Q: The target is a bacterial four helix bundle protein: MNFEHLDVWKRSVKLSCEIYKSTANLKDYGFRDQLTRSALSVPSNIAEGVCRESFKEKSRFIDIARASLGEARTQIYIGDEIGYLPKGISQVWVLETKELAAMLTSLKNRFDSA

The starting binder is a 126-residue nanobody: EVQLVESGGGLVQPGGSLRLSCAASGRDIDDLVMAWYRQAPGKGRELVAGITFGDFTLYADSVKGRFTISRDNAKNTLYLQMNSLRPEDTAVYYCAAVEGFEPGGSFGDPDDYDYWGQGTLVTVSS

The predicted pose of the binder on its target:
Amino acid sequence: MNFEHLDVWKRSVKLSCEIYKSTANLKDYGFRDQLTRSALSVPSNIAEGVCRESFKEKSRFIDIARASLGEARTQIYIGDEIGYLPKGISQVWVLETKELAAMLTSLKNRFDSA
Amino acid sequence: EVQLVESGGGLVQPGGSLRLSCAASGRDIDDLVMAWYRQAPGKGRELVAGITFGDFTLYADSVKGRFTISRDNAKNTLYLQMNSLRPEDTAVYYCAAVEGFEPGGSFGDPDDYDYWGQGTLVTVSS
């Protein structure tokens, strides 16, 4: 399975890129770096999981990617609350992280059943 | 520098459809956050739909399920497909764009957009 063909990977890459672009001017570098790192970790861990040999290892890295989505979603909620993130766009990001988490759950179940 | 030109407005019966186009020049639209706004007579401008760099979209509640925002990067054109049109959709429709919102910016604030088209009139009446 080539991770470049997975919709969950493609969409997580797009989300990460958009978060980078949308926070480029944010002056709180600590917050910016935490959010962009959390979002970047999602497609990174999907790719690493797919590249592992055993299905147990594949499943473990997919679980880590799901955890990174939870971390990013939390930071998006906080960023919205404190006025760091564009209103309306942050709501769309939250919805995307939830959909990506559901997709990763499905992928993890496939690996667990293999 | 960035120029936006709307087209596709006109007279349509209730329940009909129109597709609006916004041709951009001076910048690739995949580098822009873009939106459609409308202004009915005697009212302020209101957000209709927005689209982000990554094609994430949002819609005003009044148009959800009826209107679709999209873009064609090869033609450098933003679209608004309007279905099931109602008389209350009658307005001048504007294309708006910005290179990126500042922190706290939103699709719903006209002051957050740097570039505006001249508008295209949509009239929905029998």

Where do they meet?

A: All structures and binding outcomes here are computed predictions, not measurements. Numbering runs sequentially along each chain, without an antibody scheme. The binder's CDR2 loop lies against target helices, around L15, E18, K21, I89, V92 and E96. Its CDR3 mainly meets target loops, around L26, G83, Y84, P86 and K87.

Q: What would you expect F107→I in the binder to do to binding strength?

A: Probably strengthen it. In CDR3, both the old phenylalanine and the new isoleucine rest against target I89. The contacts don't explain the gain, though a smaller, branched hydrophobic side chain may fit better. This variant becomes the incumbent, the best design so far, on which new substitutions are made.

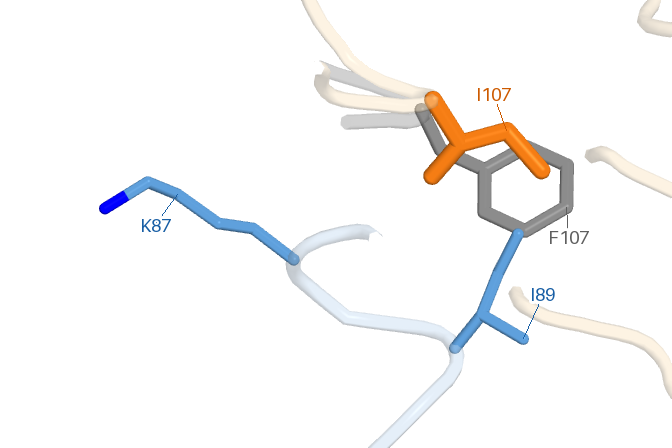
F107→I near target K87 and I89, with the old side chain gray, the new one orange and target residues blue. Each close-up shows one of several predicted models, with close polar atoms joined by dashes; a bond that most other predictions lack is treated as absent in the text.

Q: Say whether E102→P + G105→S raises binding.

A: It doesn't; predicted binding falls, so the incumbent stays. In CDR3, E102 grazes target N25, whereas proline has no lasting contact. Serine keeps glycine's backbone hydrogen bond with target K87, but binder F53 loses its own to target E18. Either substitution could restrict the loop's shape.

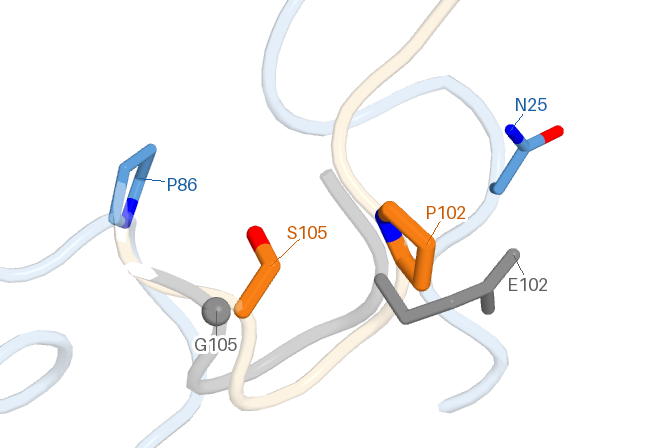
E102→P + G105→S, with target N25 and P86.

Q: Is the L58→N variant worse at binding than the incumbent?

A: No, they're predicted to be comparable. This CDR2 leucine lies against target G88, I89 and V92, while asparagine instead hydrogen-bonds to the G88 backbone. Binder I107 gains contact with target G88, and binder P103 loses target Y84. The exchanges may cancel out, and leucine stays.

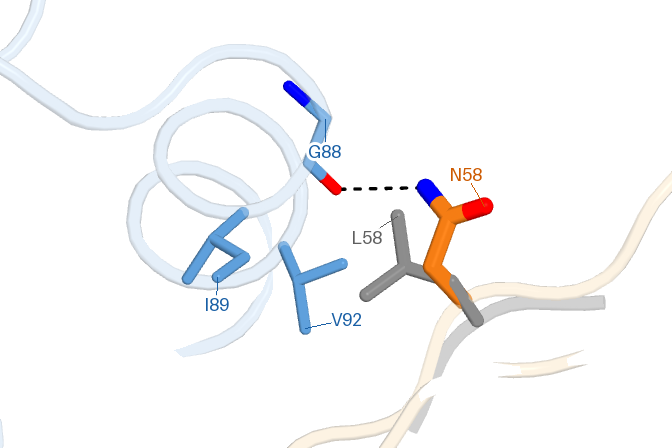
L58→N, with target G88, I89 and V92.

Q: Does L58→N + P103→F cost us anything in binding?

A: Yes, much of the predicted binding is lost, and the pair is dropped. The complex cannot be modelled reliably. Since L58→N alone changes little, suspicion falls on P103→F. That CDR3 proline nestles against target L26 and Y84, where phenylalanine may be too bulky or fail to hold the loop's bend.

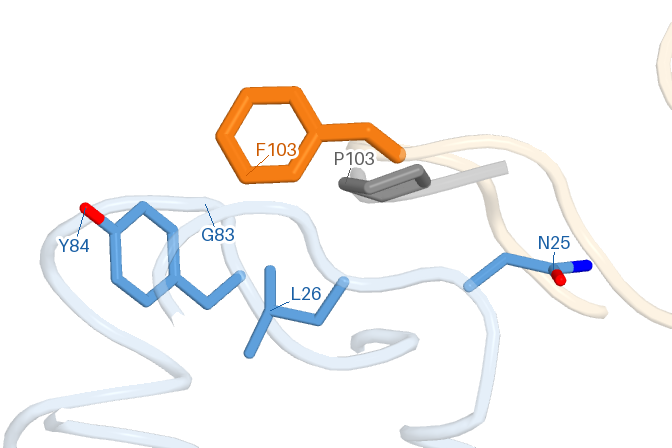
P103→F, with target N25, L26, G83 and Y84.

Q: Would you expect P103→T + G105→I to destabilise the complex?

A: Yes, it is predicted to be greatly destabilised, with no dependable binding geometry. The incumbent keeps P103 against target L26 and Y84, and G105 bonded to the target K87 backbone. Proline's rigidity and glycine's freedom may both shape this turn, but their effects can't be separated here.

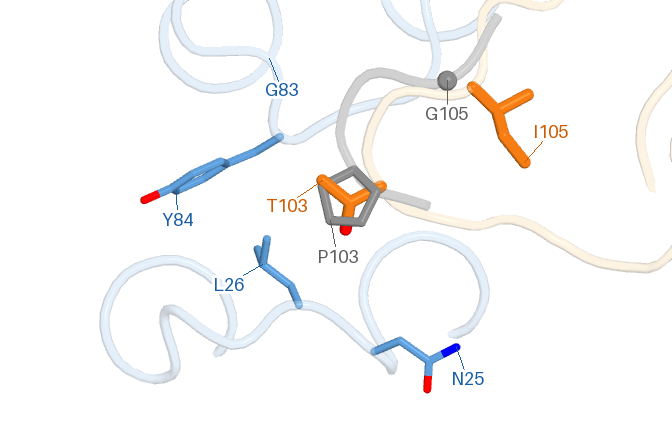
P103→T + G105→I, with target N25, L26, G83 and Y84.

Q: What should V33→T + I107→F do to binding, if anything?

A: Weaken it sharply, by prediction, so neither is kept. V33 in CDR1 has no persistent target contact, I107 touches target I89, and the variant can't be placed with confidence. Restoring phenylalanine undoes the earlier gain, yet the starting design has a modelled interface with it, so polar threonine may do further harm.

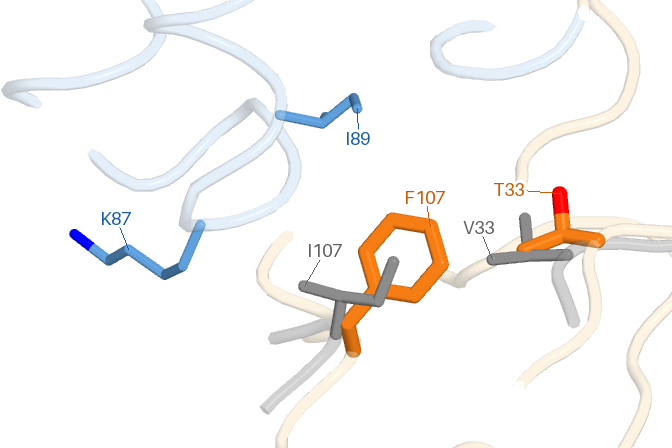
V33→T + I107→F, with target K87 and I89.

Q: Say whether V33→I + S106→D raises binding.

A: It does in the prediction, and both join the incumbent. The longer isoleucine just reaches target I89. In CDR3, aspartate lies against target K87 as serine does, and its negative charge may suit that lysine. The gain comes despite binder D31 losing a salt bridge to target K21, and neither substitution can be credited alone.

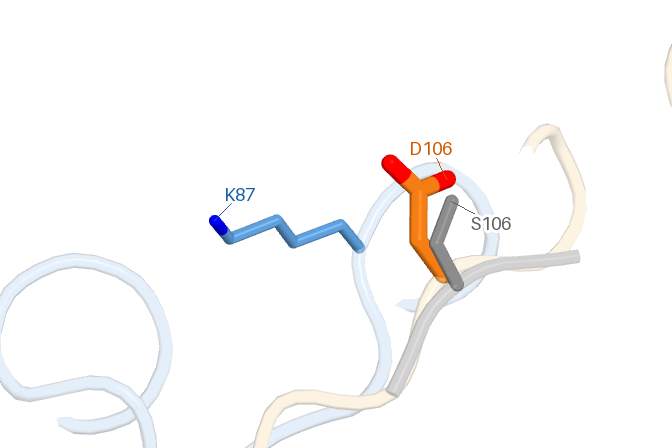
S106→D, with target K87.

Q: Is the I29→V variant worse at binding than the incumbent?

A: No, their predicted binding is similar. Neither side chain steadily engages the target from this CDR1 position, which may be why trimming it matters little. I29 stays.

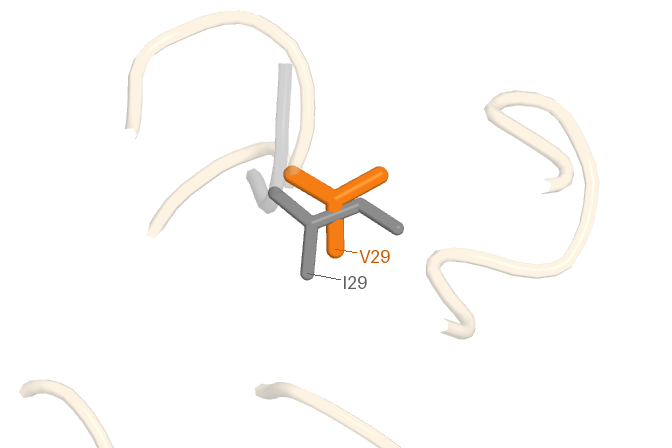
I29→V, with no target residue close enough to draw.

Q: Does P103→R + I107→E cost us any binding?

A: Yes, a large loss is predicted, and the incumbent stands. Arginine gives up proline's contact with target L26 and only brushes G83 and Y84. Glutamate still touches target I89, adds G88 and hydrogen-bonds to their backbones, but loses isoleucine's backbone bond with K87.

Elsewhere, binder F101 shifts from target I89 to P86, binder L58 reaches I89, and binder G54 bonds to target K14. These additions apparently don't make up for disturbing the CDR3 fit.

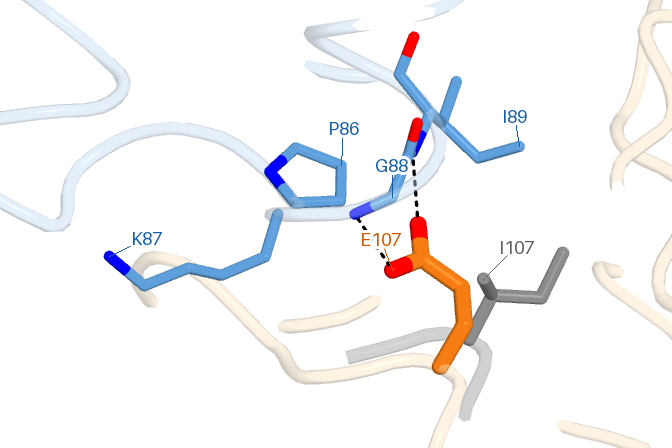
I107→E, with target P86, K87, G88 and I89.

Q: Would you expect F56→D to destabilise the complex?

A: Yes, severe destabilisation is expected, and no reliable arrangement emerges. F56 in CDR2 spreads across target K14, L15, E18, V92 and E96. Aspartate removes that broad nonpolar surface and would probably bring a negative charge near the glutamates. F56 stays.

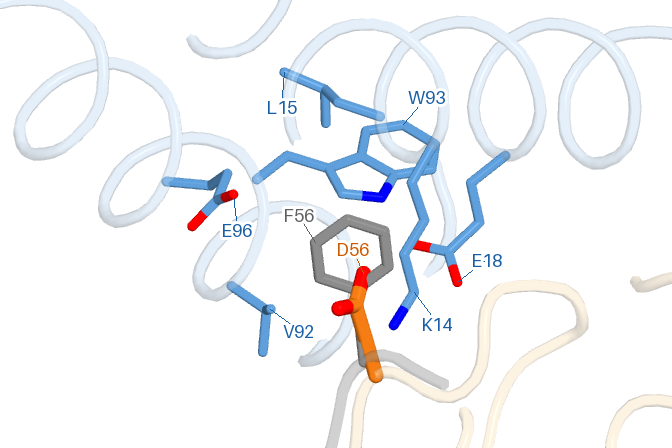
F56→D, with target K14, L15, E18, V92, W93 and E96.

Q: What would you expect Y113→W to do to binding strength?

A: Strengthen it, the prediction says, and tryptophan is carried forward. Neither residue makes sustained target contact from this CDR3 position, though binder F101 gains contact with target P86. The larger ring may help position the loop, but direct contacts don't explain the result.

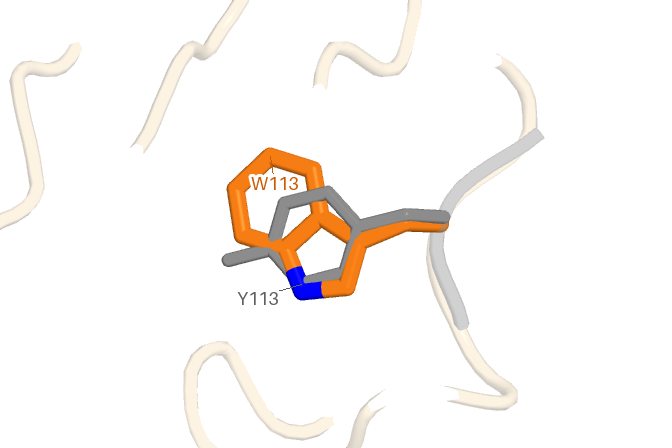
Y113→W, with no target residue close enough to draw.

Q: Say whether G104→I + D106→E raises binding.

A: It doesn't; predicted binding drops steeply, and the binder's placement becomes uncertain. G104 shares a backbone hydrogen bond with target G83, while D106 rests on target K87. Glutamate preserves the charge, so putting a branched side chain in place of glycine seems the likelier problem, though nothing isolates it. Neither is kept.

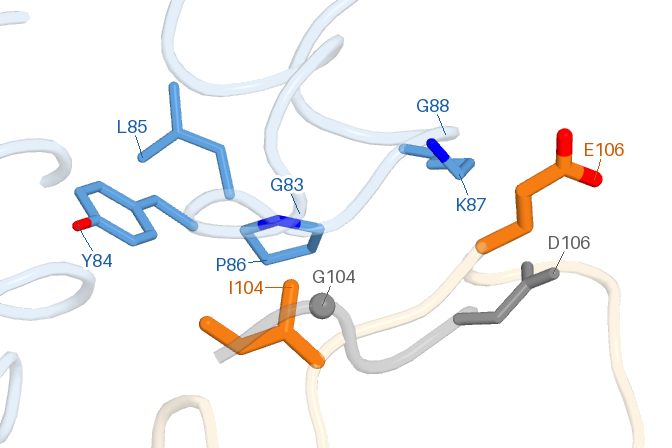
G104→I + D106→E, with target G83 through G88.

Q: Is the F56→N variant worse at binding than the incumbent?

A: Yes, it is predicted to be far worse and is set aside. Asparagine retains target V92 and E96 but loses K14, L15 and E18. Binder T52 and L58 also lose packing, and binder P103 trades target Y84 for N25. Asparagine is neutral, which suggests that losing the ring is costly even without charge repulsion.

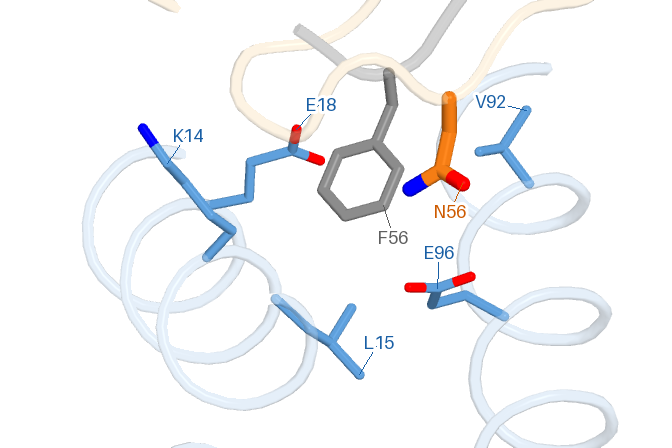
F56→N, with target K14, L15, E18, V92 and E96.

Q: Does D30→N cost us anything in binding?

A: No cost; predicted binding holds. This CDR1 aspartate only skims target K21, and asparagine has no consistent contact, so the charge seems to contribute little. With no gain, D30 stays.

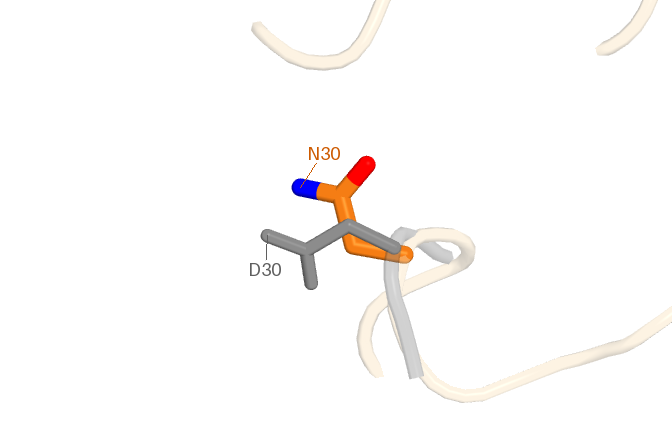
D30→N, with no target residue close enough to draw.

Q: Would you expect F53→Y + T57→S to destabilise the complex?

A: No, predicted stability stays about the same, and the incumbent is unchanged. In CDR2, F53 leans on target E18 and K21. Tyrosine keeps the K21 contact and hydrogen-bonds to E18 through its backbone. Threonine and serine both just graze target V92. These conservative substitutions seem to preserve the fit.

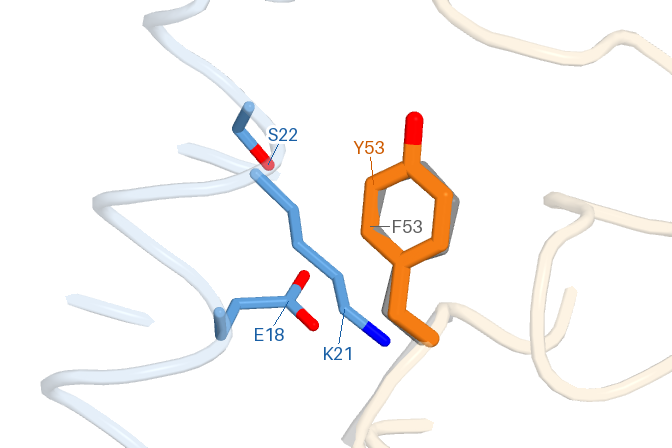
F53→Y, with target E18, K21 and S22.

Q: What should F56→H do to binding, if anything?

A: Weaken it greatly, by prediction, so it isn't adopted. Histidine keeps target L15, V92 and E96, loses K14, and swaps packing against E18 for a hydrogen bond. Binder L58 gains target V92. Even so, a smaller, more polar ring appears unable to replace phenylalanine's hydrophobic coverage.

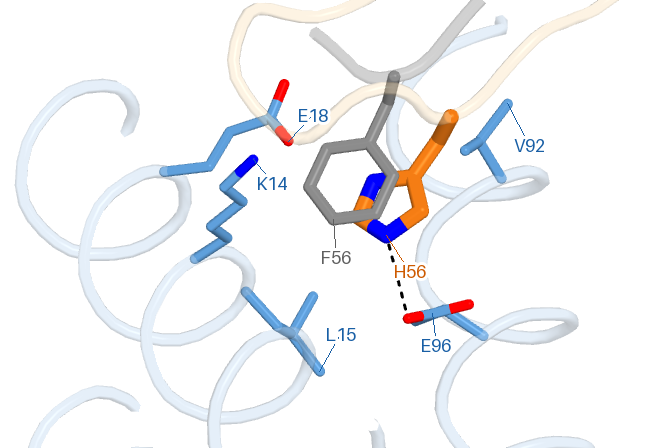
F56→H, with target K14, L15, E18, V92 and E96.

Q: Say whether T52→I + F53→H raises binding.

A: It doesn't; predicted binding is much lower, and both are discarded. In CDR2, isoleucine keeps threonine's packing against target E18 and I89 but lacks the hydroxyl to hydrogen-bond with E18. Histidine touches target E18 and K21 as phenylalanine does. Binder G54 and F56 also lose their hold on E18, and binder I33 leaves I89. Disruption around E18 is a plausible cause, though either substitution may contribute.

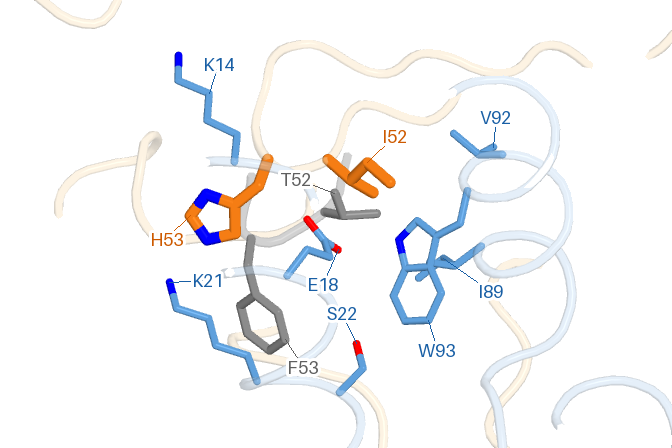
T52→I + F53→H, with target residues including E18, K21 and I89.

Q: Is the F56→E variant worse at binding than the incumbent?

A: Yes, far worse in the prediction, with no trustworthy structure from which to read contacts. Glutamate is longer than aspartate, but probably still can't cover target L15 and V92 as the ring does, and target E18 and E96 may repel it. F56 stays.

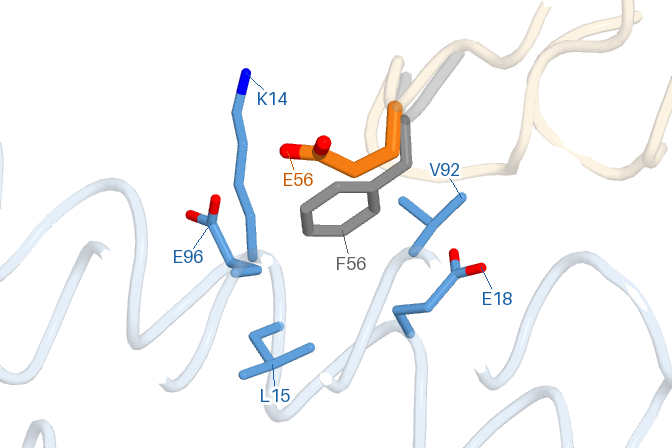
F56→E laid onto the earlier design's pose, with target K14, L15, E18, V92 and E96.

Q: Which design comes out best overall?

A: The one carrying V33→I + S106→D + F107→I + Y113→W. It is predicted to bind far better than the start, with moderate confidence in its interface. Its sequence is: EVQLVESGGGLVQPGGSLRLSCAASGRDIDDLIMAWYRQAPGKGRELVAGITFGDFTLYADSVKGRFTISRDNAKNTLYLQMNSLRPEDTAVYYCAAVEGFEPGGDIGDPDDWDYWGQGTLVTVSS

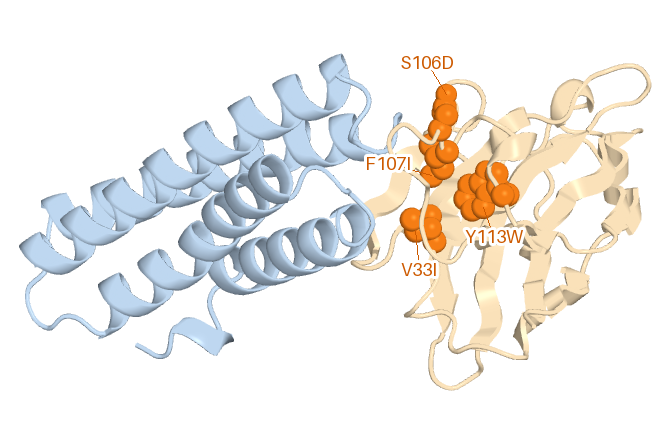
The final complex, with the target pale blue, the binder pale orange and side chains that differ from the start as orange spheres.

Q: What does this target want from a binder?

A: Against the helices, the predictions favor a large hydrophobic ring at binder position 56, covering target L15, V92 and their charged neighbours. They also favor keeping the hydrogen bonds from binder T52 and G54 to target E18, with phenylalanine or tyrosine at 53 against target K21.

Along the target loops, they favor binder P103 against L26 and Y84, and glycines at 104 and 105 bonded to the backbones of G83 and K87. Hydrophobic F101 and I107 in the binder cover target I89. Binder I33 and D106 are favored as a pair, and W113 seems to help indirectly.

The substitutions tried at binder 29, 30, 57 and 58 appear tolerated. What the predictions discourage is a polar or charged residue at 56, and combinations that remove the hydroxyl at 52 or replace the proline or glycines at 103 to 105.